User: How can a nanobody grip a site where nonpolar helix side chains lie among charged groups and loops? It has to cover the greasy parts without leaving polar groups buried and unpaired. The target is a nucleotidyltransferase domain-containing protein from Pseudomonadota.

Target sequence: MSIKTDSPAISAENEAFVESLRILCTAQIKHLRLAILFGSCGKGTARPDSDIDLAVLAKKPLSLEERESLIDEIAVLTGRPVDLVDLFDVGEPLLNQILSTGRRVAGENTEFAKLMMRNVVANADFVPLQQRLLKKRRDRWIRS

Starting nanobody: EVQLVESGGGLVQAGGSLRLSCVASGIDVGKRIAAWYRQPPGNERDWVATIVRTGTSYADSVKGRFTVSRDNAKNTLYLQMNSLEPEDTATYYCWDIKNNIWGQGTLVTVSS

Predicted starting complex, target first:
């Protein structure tokens, strides 16, 4: 006999789902540095038909094989479309959205900090904006 | 219709072992994200272990003591629990993430 829960299964709040993504990303992506679940699933506001928005960073841009393999595996397991973003060459405004609203599912805090600094330097923005972005994102990612 | 049925729970002394089973119907357990959760008396459900095709993951509190596995021919998920502690006392559930379906649970009681 099966019992349903109130919690959405495919969301950042579900440790089994988050750990599944970590395992899959680590297995399918050579030299994975960071994986981030973002969008509605990352915020915990996913509907049953929401896309899975996943961003990954590796030592090199993802190969076609890595992209297709990861997308196919997640789509089969979840029954949801997967939008995969390669953080190696992502630009604004998407990068800011990923970093500010996403949940880290794989990779070290130091990898997140490096990506935050790349984004700030690439924008060449004034110091107050840099400080707000770094503090906000660091606090969020360290706590997760 | 998707159904998950847990079994194998019982009373065991601290230091002992148990193997839990979760028999699935209506889904292919080999093609799903499969997980074990547990609910200690009076508490919320806590994540225990996850298995996907390419690997496994465990909560820190059970690493090295518990092993999740599956037998695709029997469409069954297993949780081998060794070196049991009183803190492992809970109702154990398997879970199918895609359909958000839980089994009815199997009670494990670990006595001091």
């Amino acid at each position: 006999m099966s019992i349903k829960t109130d919690s959405p299964a495919i969301s950042a709040e579900n440790e089994a789902f988050v750990e599944s993504l970590r395992i899959l990303c680590t297995a399918q992506i050579k030299h994975l540095r960071l994986a981030i679940l973002f969008g509605s699933c990352g915020k915990g506001t996913a509907r049953p038909d929401s896309d899975i928005d996943l961003a990954v960073l590796a030592k090199k841009p993802l190969s076609l094989e890595e992209r297709e393999s990861l997308i196919d595996e997640i789509a089969v397991l979840t029954g949801r479309p997967v939008d995969l973003v390669d953080l190696f060459d992502v630009g604004e405004p998407l990068l800011n959205q990923i970093l500010s609203t996403g949940r880290r599912v794989a990779g070290e805090n130091t990898e997140f900090a490096k990506l935050m600094m790349r984004n700030v330097v690439a924008n060449a923005d004034f110091v107050p904006l840099q400080q707000r972005l770094l503090k906000k994102r660091r606090d969020r990612w360290i706590r997760s | 219709e998707v159904q998950l049925v847990e079994s194998g729970g019982g009373l065991v002394q601290a230091g002992g072992s148990l193997r839990l089973s979760c028999v699935a119907s209506g889904i292919d357990v080999g093609k799903r994200i499969a997980a074990w959760y547990r609910q200690p008396p009076g508490n919320e459900r806590d994540w225990v272990a996850t298995i996907v095709r390419t690997g496994t993951s465990y909560a820190d509190s059970v690493k090295g003591r518990f092993t999740v596995s599956r037998d695709n021919a029997k469409n069954t998920l297993y949780l081998q629990m060794n070196s049991l502690e009183p803190e492992d006392t809970a109702t154990y559930y398997c879970w199918d993430i895609k359909n958000n379906i839980w089994g009815q649970g199997t009670l494990v009681t670990v006595s001091s």

Expert: The starting binder uses all three CDRs and part of its framework. Every structure and binding effect described here is computed, not measured. Numbering is sequential along each chain, with no antibody scheme, and all mutations are in the binder.

User: Taking the start as the running best, what do Thr50 to Gln and Lys98 to Leu do?

Expert: Thr50 in CDR2 rests on target Ser20, and Lys98 in CDR3 on target Thr78 and Gly79. The modelled interaction gets much weaker. No reliable pose emerges, so contacts cannot explain the loss.

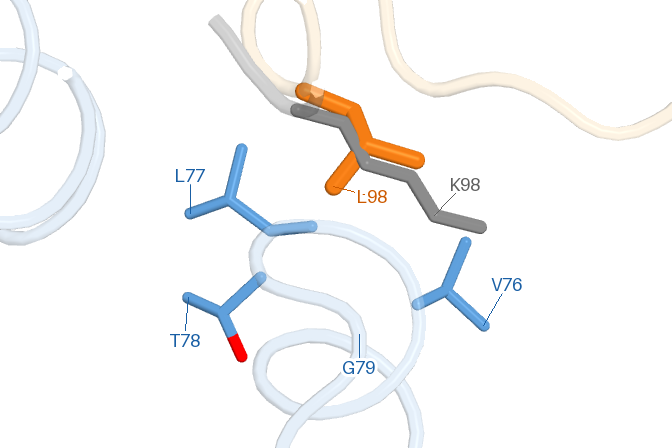
Lys98 to Leu near target Val76 through Gly79, with the old side chain gray, the new one orange and target residues blue. Each close-up shows one of several predicted models, with close polar atoms joined by dashes; some don't hold up in repeat predictions, and the text doesn't count them.

User: What about Ser57 to Ala with Ile97 to Leu?

Expert: Ser57 in CDR2 hydrogen-bonds to target Glu19 and Arg22, while Ile97 in CDR3 touches target Ala9, Ala16 and Phe17. This step is predicted to be beneficial and becomes the running best. Ala57 still touches target Glu19, without the hydrogen bonds, and Leu97 meets target Ile10, Phe17 and Thr78. Leucine branches farther from the backbone and may fit this nonpolar patch better, though either mutation could be responsible.

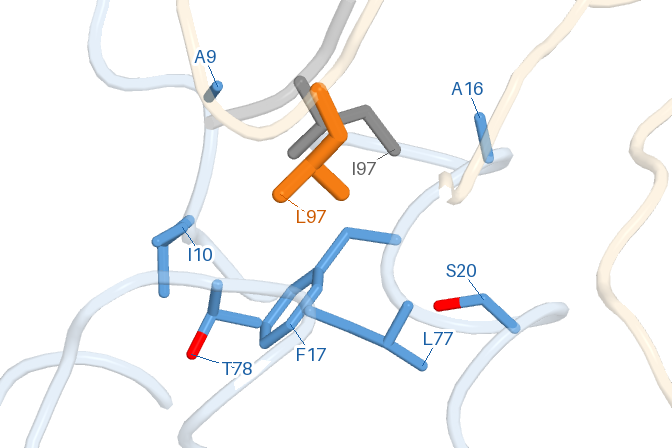
Ile97 to Leu among target Ala9, Ile10, Ala16, Phe17 and Thr78.

User: And Ala57 to Ile with Trp95 to Asn?

Expert: Ala57 touches target Glu19, and Trp95 in CDR3 covers target Ala9, Asn14 and Ala16. The calculation strongly disfavors the pair. The binder has no dependable placement; losing the broad ring or crowding position 57 might be why.

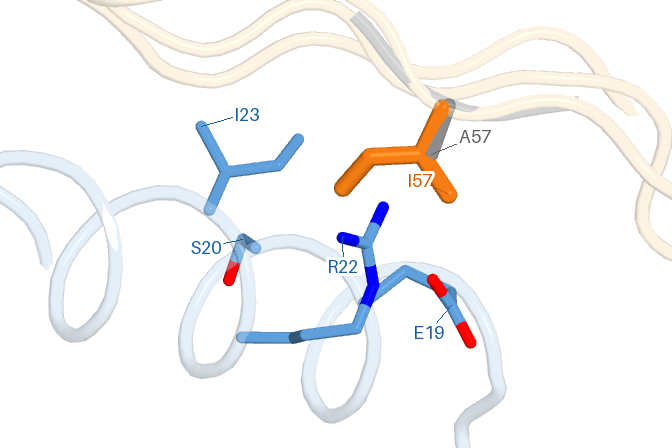
Ala57 to Ile, laid onto the earlier pose, near target Glu19, Arg22 and Ile23.

User: How do Ile33 to Ser and Lys98 to His fare?

Expert: Ile33 in CDR1 lies against target Ser20 and Leu77. Lys98 now hydrogen-bonds to the backbone of target Val76 and touches Thr78. The step is predicted to be highly deleterious. The binder adopts a different pose, with both new residues hydrogen-bonding to target Asp72 and His98 against target Glu68 and Ile71. These contacts apparently cannot replace the original fit.

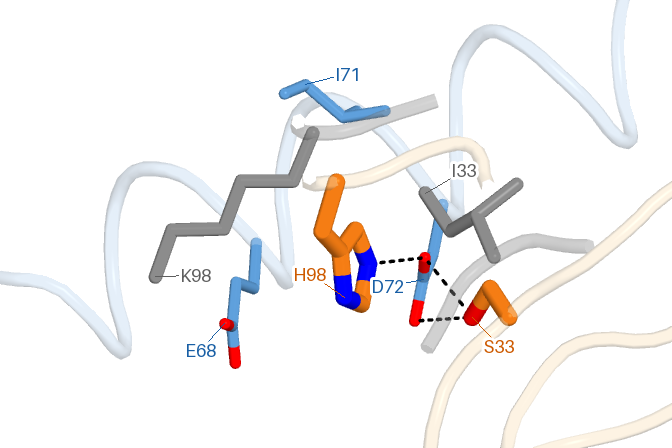
Lys98 to His and Ile33 to Ser near target Glu68, Ile71 and Asp72, with the old binder laid onto the new pose.

User: What happens with Thr50 to Val and Ala57 to Thr?

Expert: The old residues touch target Ser20 and Glu19, respectively. The modelled interaction weakens sharply. Modest as these mutations look, they leave no trustworthy pose from which to read a cause.

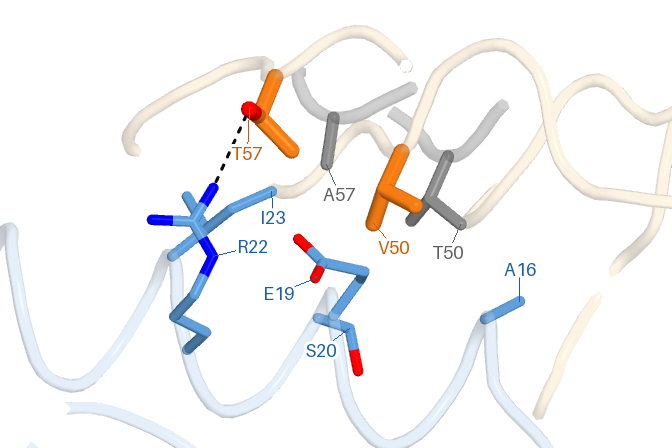
Thr50 to Val and Ala57 to Thr near target Glu19, Ser20 and Ile23.

User: What of Val52 to Arg and Gly55 to Arg?

Expert: In CDR2, Val52 sits against target Ser20 and Ile23, and Gly55 grazes that same isoleucine. This pair is heavily disfavored by the calculation. The pose is uncertain, but long, charged side chains plausibly suit this largely nonpolar stretch of helix poorly.

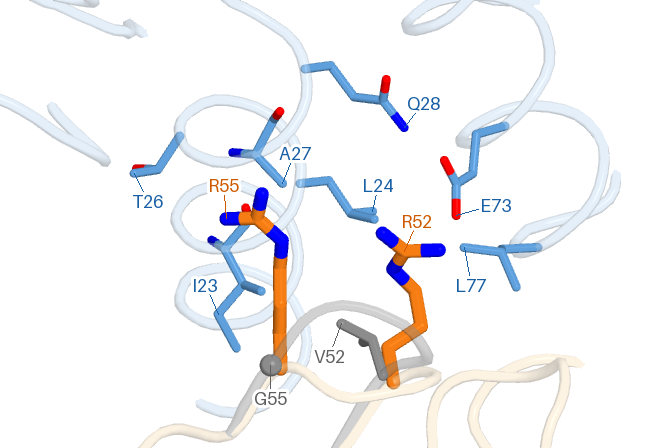
Val52 to Arg and Gly55 to Arg, laid onto the earlier pose, near target Ile23, Leu24, Ala27 and Glu73.

User: And Asn99 to Tyr with Asn100 to Asp?

Expert: In CDR3, Asn99 has no lasting target contact, while Asn100 hydrogen-bonds to the backbone of target Ser7 and touches Ala9. The modelled interaction gets weaker. Tyr99 finds no steady partner, and Asp100 keeps only target Ala9. Binder Leu97 trades target Thr78 for Ala9, and binder Lys98 loses its hydrogen bond. Aspartate lacks asparagine's amide donor, which may contribute.

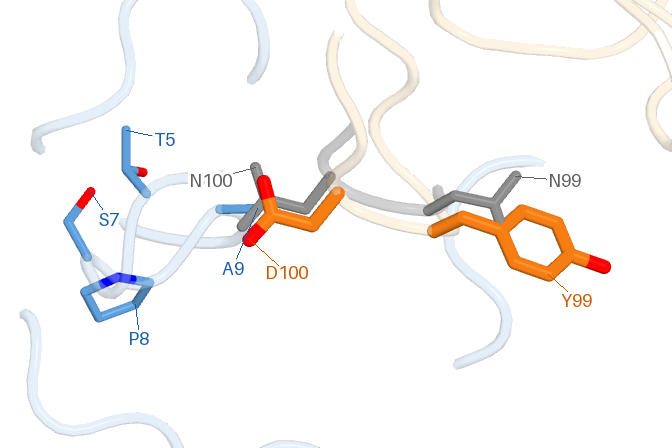
Asn100 to Asp and Asn99 to Tyr, shown with target Ser7, Pro8 and Ala9.

User: What do Ala57 to Asn and Leu97 to Ile do?

Expert: Ala57 touches target Glu19, and Leu97 spans target Ile10, Phe17 and Thr78. The predicted effect is strongly deleterious. Asn57 hydrogen-bonds to target Glu19, but Ile97 moves to target Ala9 and Ala16, and binder Lys98 and Asn100 lose their bonds to the target backbone. Side-chain shape at 97 may help seat the whole loop, although Asn57 could share the blame.

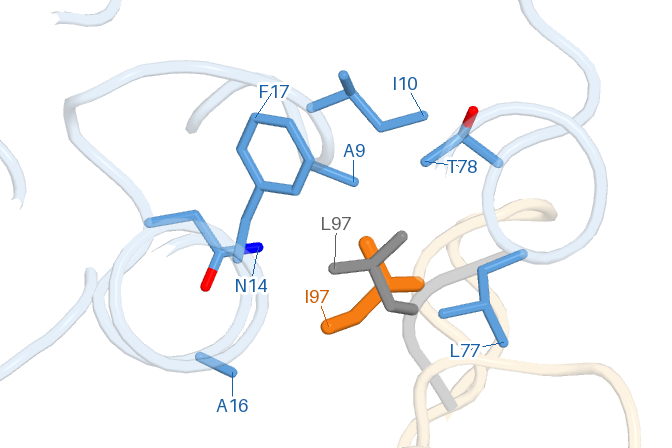
Leu97 to Ile among target Ala9, Ile10, Ala16, Phe17 and Thr78.

User: How about Ile33 to Phe and Asn100 to His?

Expert: Ile33 contacts target Ser20 and Leu77; Asn100 contacts target Ser7 and Ala9. The modelled interaction becomes far weaker. No clear pose results, so crowding by either ring is only a guess.

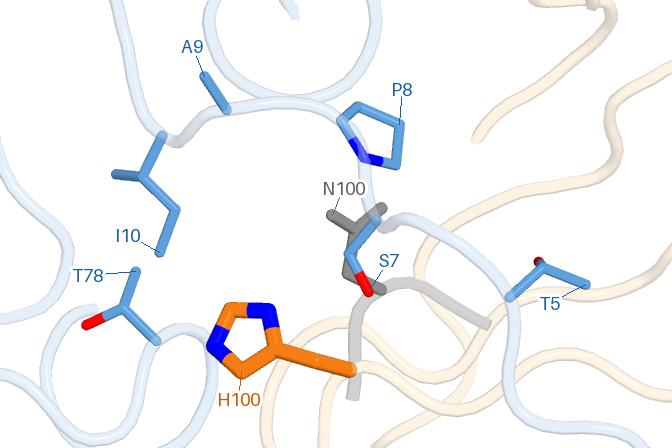
Asn100 to His near target Ser7, Pro8 and Ala9.

User: And Thr50 to Ser with Trp95 to His?

Expert: Thr50 meets target Ser20, and Trp95 covers target Ala9, Asn14 and Ala16. The calculation disfavors this step by a wide margin. The pose shifts: Ser50 meets target Ile23, His95 has no stable contact, and binder Tyr37 hydrogen-bonds to target Glu19 instead of Asn14. The smaller side chains may no longer hold the binder in register along the helix.

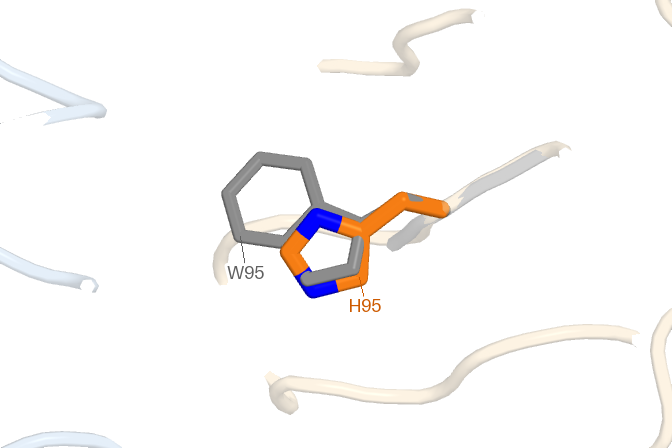
Trp95 to His, with the old binder laid onto the new pose and no target residue close enough to draw.

User: What follows from Ile33 to Gln and Gly55 to Phe?

Expert: Ile33 rests on target Ser20 and Leu77, while Gly55 brushes target Ile23. The mutations are predicted to be very deleterious. Gln33 hydrogen-bonds to target Ser20 and retains Leu77, and Phe55 covers target Ile23 and Ala27. However, binder Thr54 loses target Ala27, binder Leu97 loses target Thr78, and binder Lys98 loses its hydrogen bond. The new contacts seem to come at the expense of existing ones.

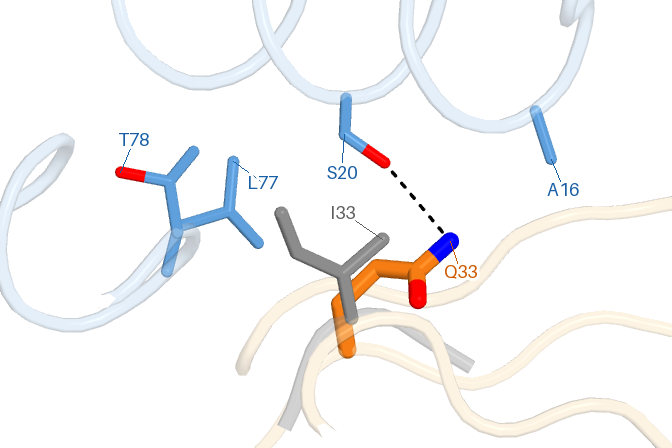
Ile33 to Gln near target Ser20 and Leu77.

User: What about Arg32 to Thr and Ala35 to Phe?

Expert: These CDR1 residues only skim target Leu77 and Ala16, respectively. The modelled interaction gets much weaker. Thr32 has no steady contact, and Phe35 just reaches target Ser20. Binder Ile33 loses that serine, and binder Lys98 and Asn100 lose their hydrogen bonds. Perhaps the ring wedges the surfaces apart.

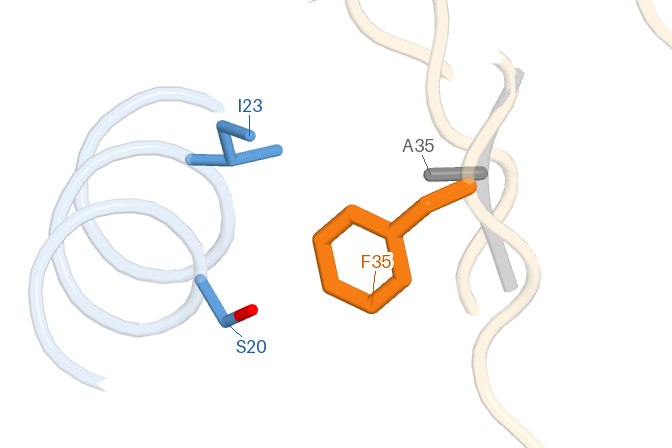
Ala35 to Phe near target Ser20 and Ile23, with the old binder laid onto the new pose.

User: And Ala35 to Ile with Lys98 to Ser?

Expert: Ala35 grazes target Ala16, while Lys98 bonds to the backbone of target Val76 and touches Thr78. The calculation strongly disfavors the combination. Ile35 now packs against target Ala16, but Ser98 only brushes target Leu77 through Gly79, and binder Leu97 loses target Thr78. Serine may be too short, or the bulk at 35 may disturb the fit.

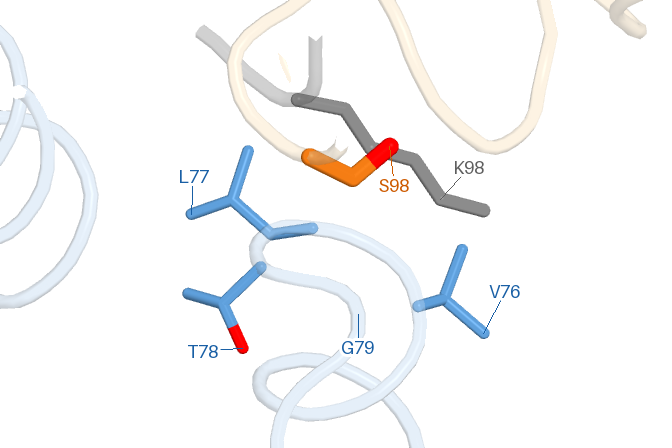
Lys98 to Ser near target Val76 through Gly79.

User: How do Ala34 to Met and Ile101 to Arg fare?

Expert: Ala34 in CDR1 has no lasting target contact, and Ile101 in CDR3 just reaches target Lys4. The modelled interaction gets stronger, and both mutations join the running best. Neither new side chain touches the target steadily, so the contacts do not explain the gain.

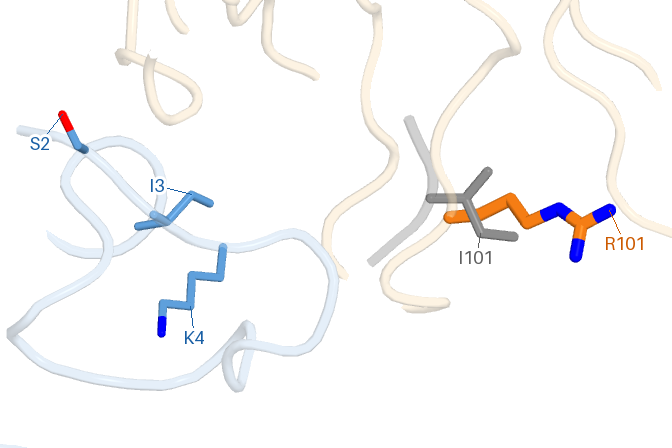
Ile101 to Arg, shown with target Ser2, Ile3 and Lys4.

User: What happens with Gly55 to Leu and Ala57 to Ser?

Expert: Gly55 skims target Ile23, and Ala57 touches target Glu19. The step is predicted to be about neutral, so the running best stays. Leu55 covers target Ile23, Leu24 and Ala27, and Ser57 hydrogen-bonds to target Glu19 and Arg22. Binder Thr54 and Lys98 lose target Ala27 and Leu77, respectively, which may offset those additions.

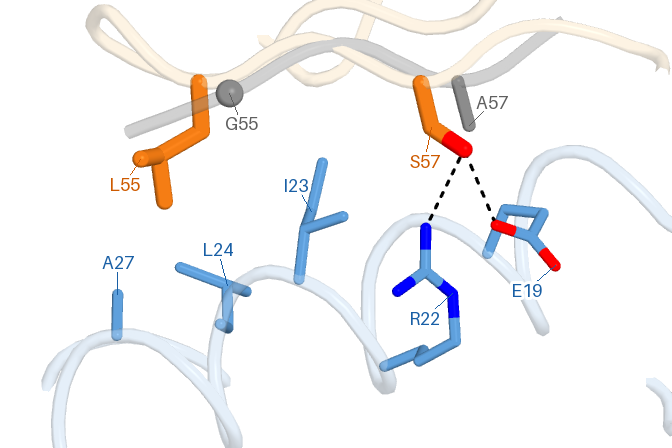
Ala57 to Ser and Gly55 to Leu near target Glu19, Arg22, Ile23, Leu24 and Ala27.

User: And Ile33 to His with Asn100 to Ser?

Expert: Ile33 lies on target Ser20 and Leu77, and Asn100 bonds to the backbone of target Ser7. The pair is predicted to be severely deleterious. Without a credible pose, lost nonpolar packing or a lost hydrogen bond remains conjecture.

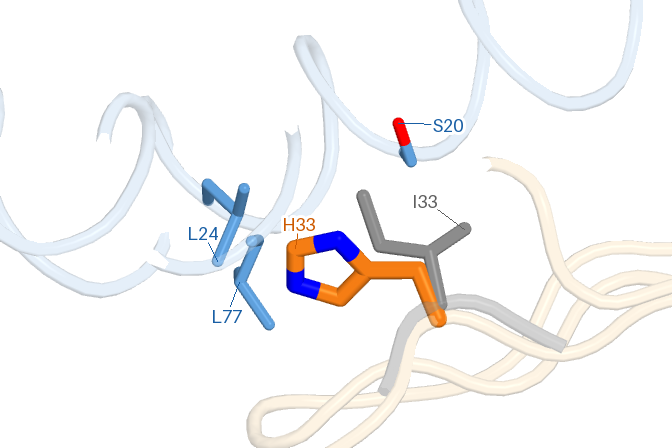
Ile33 to His, laid onto the earlier pose, near target Ser20, Leu24 and Leu77.

User: What about Leu97 to Val with Asn100 to Ser?

Expert: Leu97 reaches target Ile10, Phe17 and Thr78; Asn100 engages target Ser7 and Ala9. The modelled interaction weakens greatly. Val97 keeps only target Phe17, and Ser100 merely grazes target Thr5, Ser7 and Pro8. Binder Glu44 and Arg45 also lose contact with the target's N-terminus. One or both shorter side chains probably lack the necessary reach.

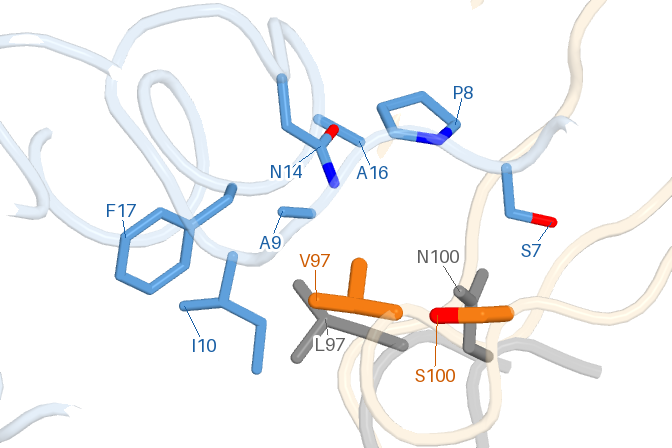
Leu97 to Val and Asn100 to Ser near target Ser7, Ala9, Ile10 and Phe17.

User: Which design ranks highest overall?

Expert: The one carrying Ala34 to Met, Ser57 to Ala, Ile97 to Leu and Ile101 to Arg. The calculation strongly favors it over the start, and its interface is predicted with confidence.

Final nanobody: EVQLVESGGGLVQAGGSLRLSCVASGIDVGKRIMAWYRQPPGNERDWVATIVRTGTAYADSVKGRFTVSRDNAKNTLYLQMNSLEPEDTATYYCWDLKNNRWGQGTLVTVSS

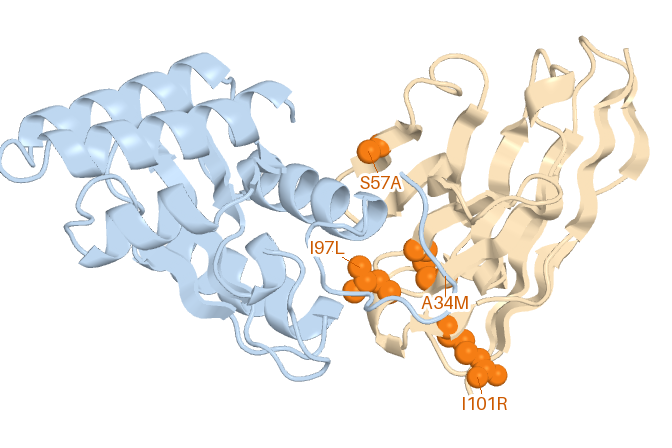
The final complex, with the target pale blue, the binder pale orange and side chains that differ from the start as orange spheres.

User: What does this target want from a binder?

Expert: The mutations come in pairs, so individual preferences are inferences. In CDR3, the predictions favor a broad aromatic at 95 over target Ala9, Asn14 and Ala16, and leucine at 97 against target Ile10, Phe17 and Thr78. They also favor donors that reach the target backbone, as binder Lys98 and Asn100 do.

Around target Ser20, Ile23 and Leu77, they favor the binder's aliphatic Ile33 and Val52 alongside Thr50, with a small residue at 57 facing target Glu19. Binder Met34 and Arg101 are favored together, for no evident reason.

The best model also has a salt bridge from binder Arg53 to target Glu73, binder Tyr37 and Trp47 around target Ala16, and binder residues 44 to 47 along the target's N-terminus, though no step varies these positions.

The predictions disfavor pairs that shrink 95 or 97, put polar or aromatic residues at 33, enlarge 35, replace Thr50, Lys98 or Asn100, or bring arginines to 52 and 55. They favor keeping the existing packing and backbone hydrogen bonds over adding contacts that displace them.